A glutamate on a helix of the target sat at the heart of the site, surrounded by polar, charged and hydrophobic binder side chains. The target was proteinase inhibitor I13 (potato inhibitor I) from Corchorus, possibly a single domain of it, and the binder was a nanobody. All structures and outcomes here were predicted by a model, and none came from an experiment.

Target sequence: MSSYQDGGKSSCQETVVEKEETVKENRDFDDGKKRSWPELKGENVEIAKATILKERPDVYVVVLPEGAPWTMDYRSNRVRLAVNEKDQVVNVPVIG

Starting nanobody: QVQLQESGGGLVQSGGSLRLSCAASRNVIRILSTGWYRQAPGNQRELVASITRDGSPVYVDSVKGRFTISRDIAENTVYLQMNSLNPEDTAVYYCKGTDRLSRLLIDYWGKGTQVTVSS

Structure prediction before any mutation:
């Protein structure tokens, strides 16, 4: 797929038109469905999980201890929660 | 490892009360976050109430004011007092415990106890 950015590829062409599609597709802005739960930062983890699954039953929730490393991949149906020893969510839950 | 055993379910008329117990096989209630979940036929298992290691309870809205979660650390047991029951509370109730002190975050589940509320 060529994205045209008139940047450097001299060769004849109209080369690479990169941004538009990629940006829009990556945005998978997913249609206005909720993707972030800033109101759940600080909430009890069991309540947070229940709230997320009630609002988006199509996602799955991963709970990790605070400070644990996260994988760098992206999943469009996953929400990760970091939780401290008092069962409180310490991050803003978001899809990814 | 840790085994959780629920008891106290049964058949009760609408408006009635039941008390569920969840006994752990080891002295671990002090270190677990524990809670109750329920599952009616055809539905997903859903949270009812949870209690943190320091004893702070939380409840879903549908049971606030009617259900009380508590624990007795010395008896290594968690309880759910259910008052003002109605037929929508009919479900299998499961006890869950989670060890938040280990980096593994292991969940332990009981086998469940049936609660049936007749109208």
């Amino acid at each position: 797929m060529s994205s045209y950015q008139d940047g450097g590829k001299s060769s004849c062409q109209e080369t690479v038109v990169e941004k538009e599609e990629t940006v829009k597709e990556n945005r998978d802005f997913d249609d206005g469905k909720k993707r972030s739960w800033p109101e759940l930062k600080g909430e009890n983890v069991e309540i947070a999980k229940a709230t997320i699954l009630k609002e988006r039953p199509d996602v799955y929730v991963v709970v990790l201890p605070e400070g644990a490393p996260w994988t760098m991949d992206y999943r469009s149906n996953r929400v990760r929660l970091a939780v401290n020893e008092k069962d409180q969510v310490v991050n803003v839950p978001v899809i990814g | 490892q840790v085994q959780l055993q629920e008891s106290g379910g049964g058949l009760v008329q609408s408006g009635g009360s039941l008390r569920l117990s969840c006994a752990a096989s080891r002295n671990v209630i002090r270190i677990l976050s524990t809670g109750w979940y329920r599952q009616a036929p055809g539905n997903q298992r859903e949270l009812v109430a949870s209690i943190t290691r320091d004893g702070s309870p939380v409840y879903v809205d549908s049971v606030k004011g009617r259900f009380t979660i508590s624990r007795d650390i010395a008896e290594n047991t968690v309880y759910l007092q259910m008052n003002s029951l109605n037929p929508e509370d009919t479900a299998v109730y499961y006890c869950k415990g989670t060890d938040r002190l280990s980096r593994l975050l292991i969940d332990y589940w009981g086998k469940g106890t049936q609660v049936t509320v007749s109208s």

Numbering ran sequentially along each chain, without an antibody scheme. That glutamate, Glu46, took a hydrogen bond from binder Tyr37 and salt bridges from Lys96 and Arg100. The nanobody's framework lay against the helix, CDR1 and CDR2 met the target loop bearing Asp87, and CDR3 reached the strand around Val63.

The first variant changed binder leucine 32 to glutamine and threonine 52 to serine. By the model it was more likely to bind, and it became the incumbent. In CDR1, Leu32 had lacked a steady partner, whereas Gln32 hydrogen-bonded to target Asp87. In CDR2, Ser52 kept threonine's packing against that aspartate and added a hydrogen bond. Elsewhere, binder Ser33 lost its bond to Asp87, Arg100 left Glu46 and Asp87 for the target's Val83 backbone, and Arg103 settled against target Pro69. Neither change could yet be credited alone.

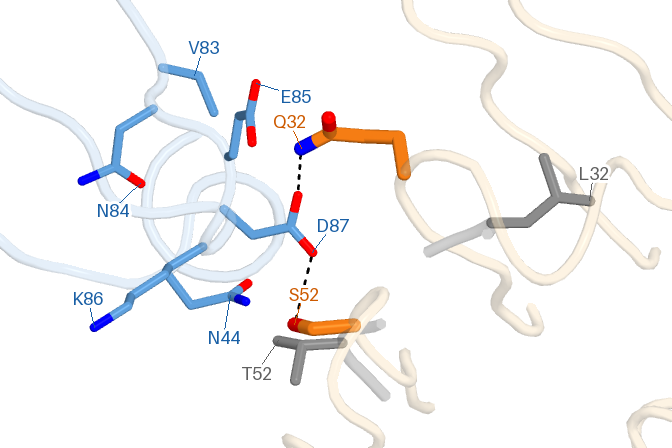
Leucine 32 to glutamine and threonine 52 to serine near target Asn44, Asn84 and Asp87, with old side chains gray, new ones orange and target residues blue. The close-ups each come from a single predicted structure, whose polar contacts are dashed; some don't hold up in repeat predictions, and the text doesn't count them.

Changing isoleucine 29 to leucine in CDR1 left the nanobody about as likely to bind, by the model. Neither isomer made steady contact with the target, and the incumbent stayed.

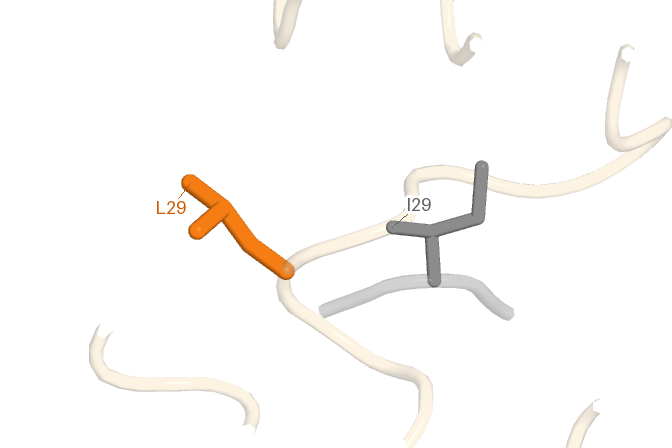
Isoleucine 29 to leucine, with the old binder laid onto the new pose and no target residue near enough to draw.

Next, binder serine 52 went back to threonine, which the model judged far less likely to bind. Thr52 still rested against target Asp87 but no longer hydrogen-bonded to it. Both side chains carry a hydroxyl, so threonine's extra methyl probably kept it from pointing at the carboxylate. With Gln32 present, the serine mattered in its own right, and it was kept.

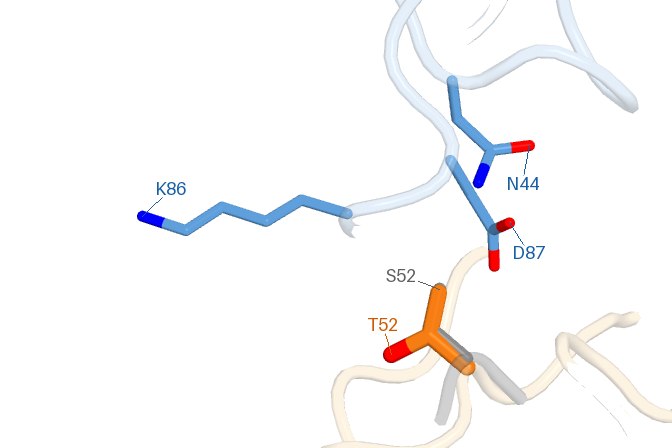
Serine 52 to threonine beside target Asn44, Lys86 and Asp87.

With arginine 100 changed to lysine in CDR3, predicted binding became far less likely. Arg100 had lain along target Pro65, Asn84 and Glu85 while donating a hydrogen bond to the Val83 backbone. The lysine variant could not be placed reliably. Positive charge alone was apparently insufficient, perhaps because lysine lacks the flat, donor-rich guanidinium group.

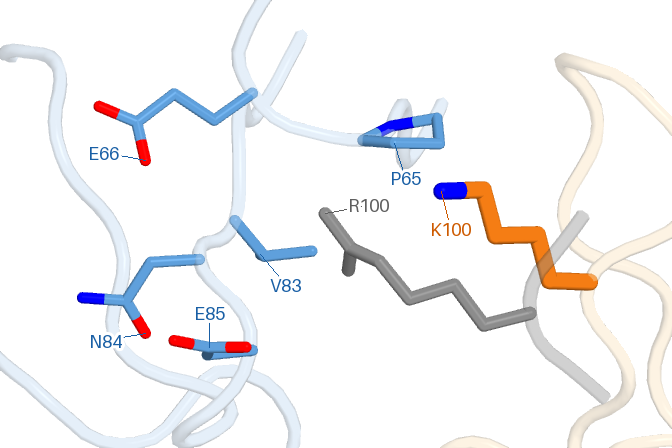
Arginine 100 to lysine among target Pro65, Val83, Asn84 and Glu85.

Valine 58 to phenylalanine, in CDR2, gave a variant far less likely to bind in the model. The valine had fitted against target Asn44 and Ile47 at the start of the helix. No dependable pose emerged with phenylalanine, so crowding by the larger ring remained only an inference.

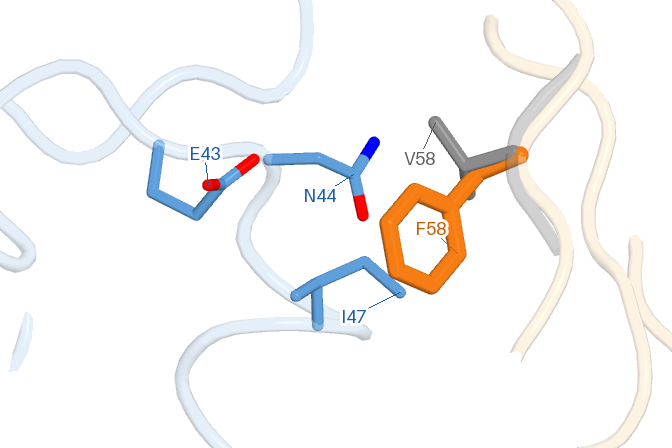
Valine 58 to phenylalanine, laid onto the earlier design's pose, near target Glu43, Asn44 and Ile47.

The model made the nanobody less likely to bind when CDR3 leucine 105 was changed to valine. Leucine had covered both Val63 and Pro65 on the target strand, while valine reached only Pro65. Binder Arg100 also lost its bond to the Val83 backbone, suggesting that the shorter side chain altered how the whole loop sat.

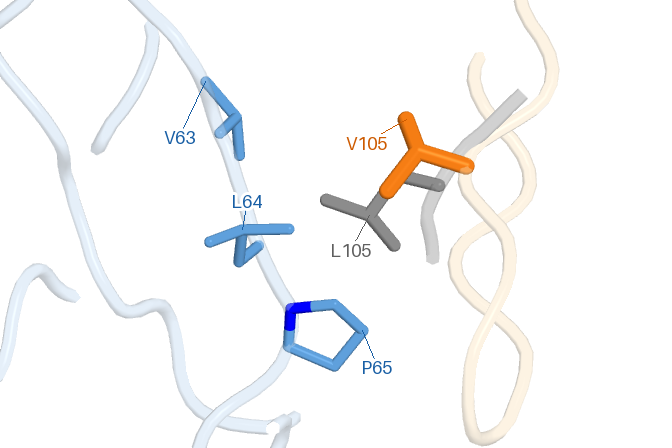
Leucine 105 to valine against target Val63, Leu64 and Pro65.

Binder glutamine 32 to lysine came next and was far less likely to bind, by the model. A salt bridge to target Asp87 replaced the neutral hydrogen bond, and binder Leu105 picked up Leu64. However, Arg100 lost its hold on target Val83 and Glu85, and Arg103 came away from Pro69. The new charge pair seemed not to repay the disturbance to CDR3.

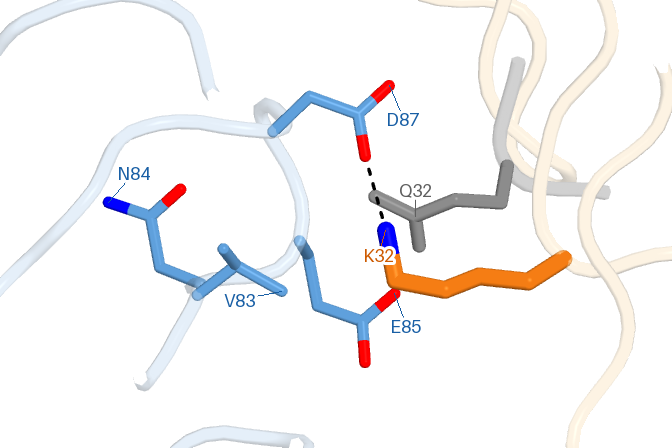
Glutamine 32 to lysine near target Val83, Asn84, Glu85 and Asp87.

A variant combining serine 33 to lysine in CDR1 with leucine 101 to tyrosine in CDR3 was predicted to be far less likely to bind. Ser33 had only grazed target Glu46 and Asp87, and Leu101 had brushed Pro65. Lysine might have seemed suited to those acids, but the model found no trustworthy arrangement of the complex. Both changes added bulk, and their effects could not be separated.

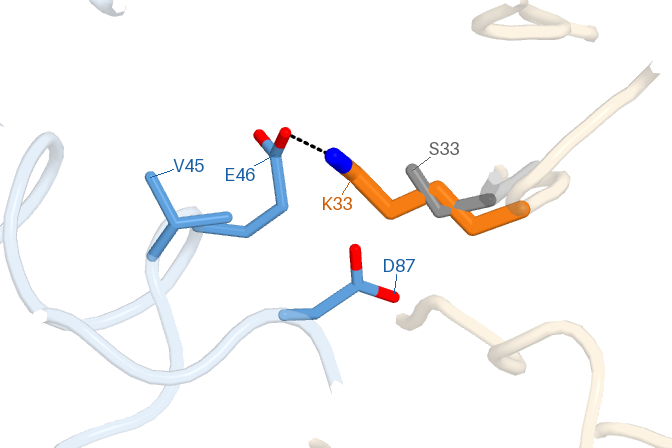
Serine 33 to lysine near target Val45, Glu46 and Asp87.

Leucine 101 to isoleucine was then paired with leucine 105 to valine, leaving the nanobody far less likely to bind by the model. Ile101 had no steady contact. Val105 this time touched target Val63, Leu64 and Pro65, yet binder Arg100 lost both its Val83 bond and its packing against Glu85. The drop exceeded that for Val105 alone, so the beta-branched isoleucine next to Arg100 probably added to the cost.

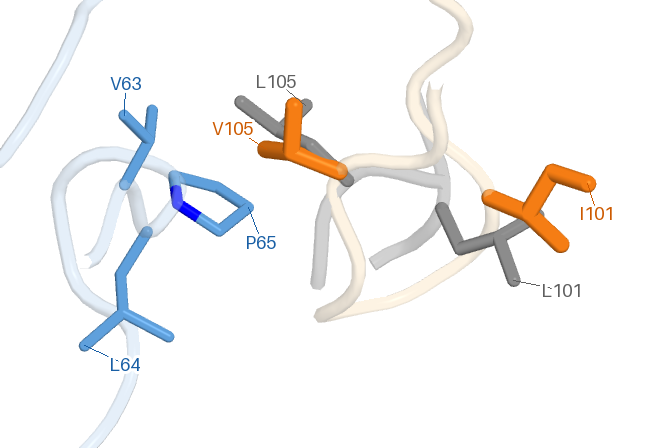
Leucine 101 to isoleucine and leucine 105 to valine, with target Val63, Leu64 and Pro65.

Together, binder isoleucine 29 to leucine and arginine 103 to leucine made little difference to the modelled likelihood of binding. Position 29 again had no steady partner, and Leu103 leaned on target Ala68 where arginine had leaned on Pro69. This nonpolar edge of the site apparently did not need a charge. Neither change was carried forward.

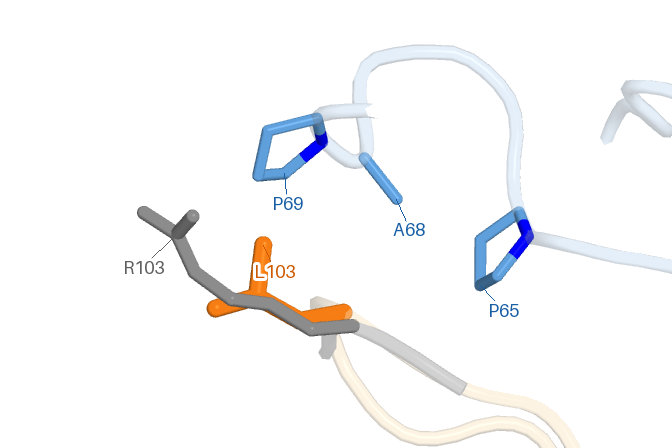
Arginine 103 to leucine beside target Pro65, Ala68 and Pro69.

Glutamine 32 to arginine in CDR1, with serine 102 to glycine in CDR3, was less likely to bind according to the model. Arg32 formed a salt bridge with target Glu85 in place of glutamine's bond to Asp87, and Gly102 gave up serine's faint touch on Pro65. Binder Arg100 also paired with the charge of Glu85, but lost its packing there and its bond to the Val83 backbone. Either change could have been responsible.

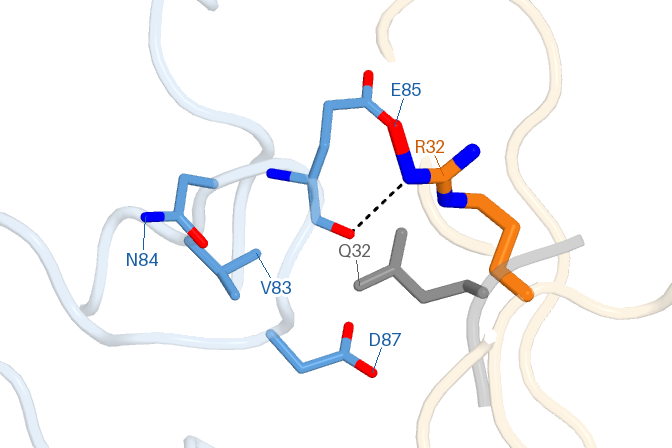
Glutamine 32 to arginine, with target Val83, Asn84, Glu85 and Asp87.

Made alone, glutamine 32 to arginine also lowered the predicted likelihood of binding, so the glycine was not needed for a loss. Here Arg32 bridged to target Asp87 and hydrogen-bonded to the Asn84 backbone, while binder Arg100 again lost its Val83 bond and Glu85 packing. Every long cation tried at position 32 had coincided with those losses, which suggested competition with Arg100 for the same target loop.

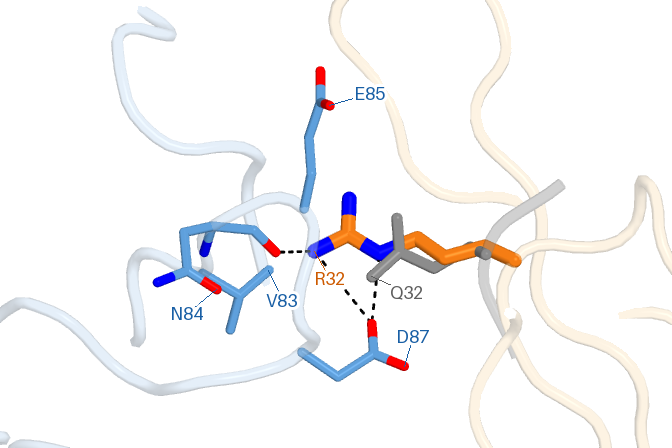
Glutamine 32 to arginine as a single change, near target Val83, Asn84, Glu85 and Asp87.

Isoleucine 31 to leucine, in CDR1, made the nanobody far more likely to bind by the model, and this variant became the incumbent. Neither residue touched the target steadily, so their contacts did not explain the gain. Removing a beta branch beside Gln32 may have let the loop sit more favorably, though that was conjecture.

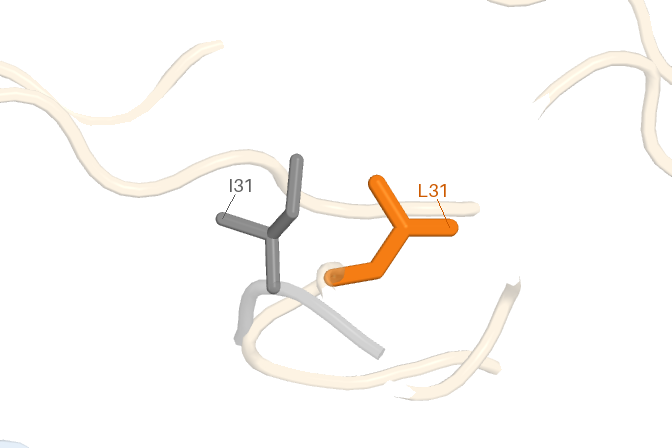
Isoleucine 31 to leucine, with no target residue close enough to show.

On that background, valine 58 was changed to threonine in CDR2 and leucine 104 to valine in CDR3. The model found the result far less likely to bind. Thr58 kept valine's contacts with target Asn44 and Ile47 and added a hydrogen bond to Asn44, while position 104 skimmed Pro65 as before. The losses lay elsewhere: binder Gln32 gave up a bond that the incumbent made to the Asn84 backbone, Ser50 left Glu46, and Ser52 lost its bond to Asp87. The binder may have shifted, but neither change could be singled out.

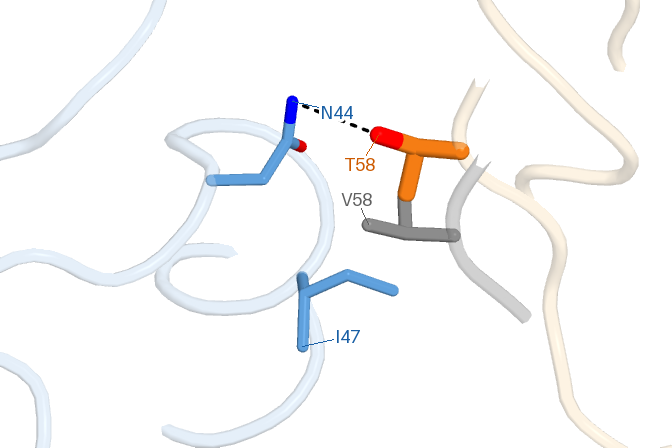
Valine 58 to threonine against target Asn44 and Ile47.

After arginine 103 was changed to threonine, the nanobody was about as likely to bind as the incumbent, by the model. Packing against target Pro69 gave way to glancing contact with Leu64, Pro65, Ala68 and Pro69. As with leucine earlier, the position appeared tolerant, and Arg103 stayed.

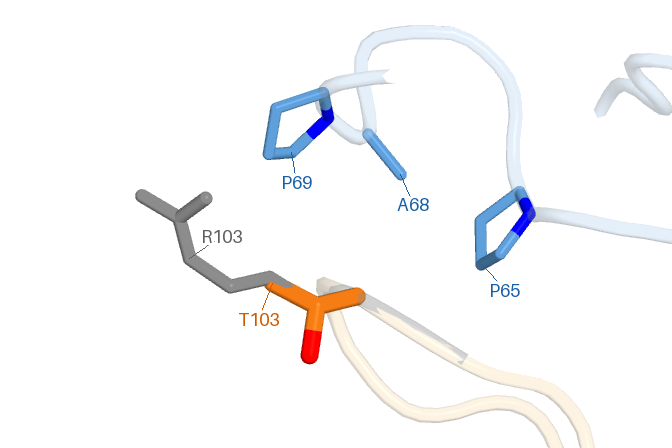
Arginine 103 to threonine near target Pro65, Ala68 and Pro69.

Binder arginine 100 to tyrosine was computed to be far less likely to bind. In the incumbent, arginine had bonded to the backbones of target Val83 and Asn84. Tyrosine instead lay against Val45 and Val63 and hydrogen-bonded to Glu46. Binder Asp54 gained contact with Lys86, but Gln32 lost its packing against Asp87, Ser52 its bond there, and Arg103 its contact with Pro69. Like lysine, the phenol seemed unable to stand in for the guanidinium group.

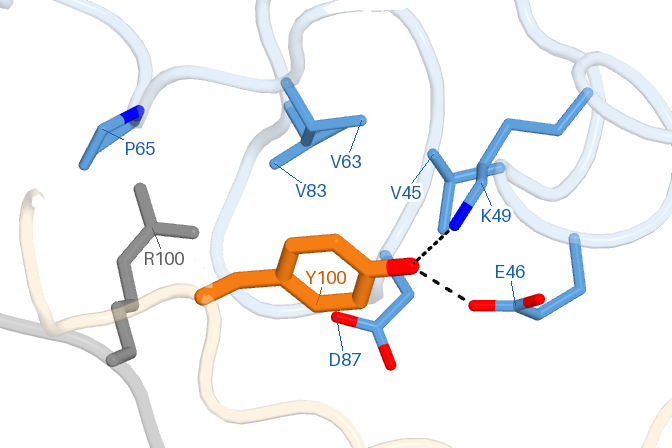
Arginine 100 to tyrosine among target Val45, Glu46, Val63, Val83 and Asp87.

The best design overall carried isoleucine 31 to leucine, leucine 32 to glutamine and threonine 52 to serine. It had a confidently predicted interface and was far more likely to bind than the starting nanobody, by the model.

Final sequence: QVQLQESGGGLVQSGGSLRLSCAASRNVIRLQSTGWYRQAPGNQRELVASISRDGSPVYVDSVKGRFTISRDIAENTVYLQMNSLNPEDTAVYYCKGTDRLSRLLIDYWGKGTQVTVSS

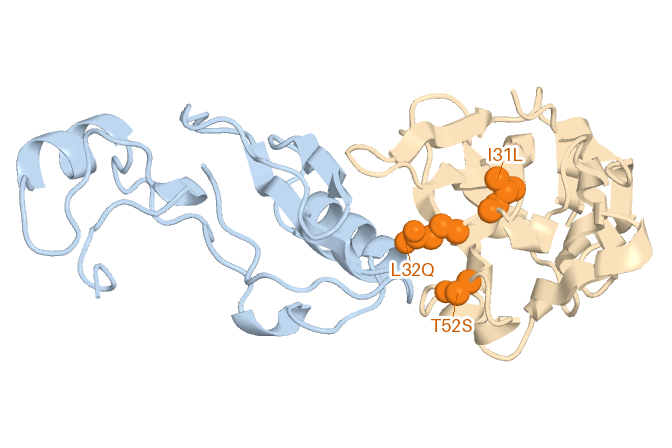
The whole final complex, with the target pale blue, the binder pale orange and side chains that differ from the start as orange spheres.

The predictions favored well-placed hydrogen-bond donors along the target from Val83 to Asp87: neutral binder Gln32 and small Ser52 at the aspartate, and Arg100 at the Val83 and Asn84 backbones. They also favored leucine at binder position 31, despite its lack of steady contact. On the helix, binder Tyr37, Leu47, Ser50 and Lys96 surrounded target Glu46, although none was varied. Compact, nonpolar Val58 suited target Asn44 and Ile47, and the longer Leu105 suited Val63 and Pro65, while binder positions 29 and 103 tolerated the changes tried. The model disfavored a cation at 32, threonine at 52, an aromatic ring at 58, valine at 105 and either replacement of Arg100. New salt bridges did not improve predicted binding when that arginine lost its bond to the target backbone.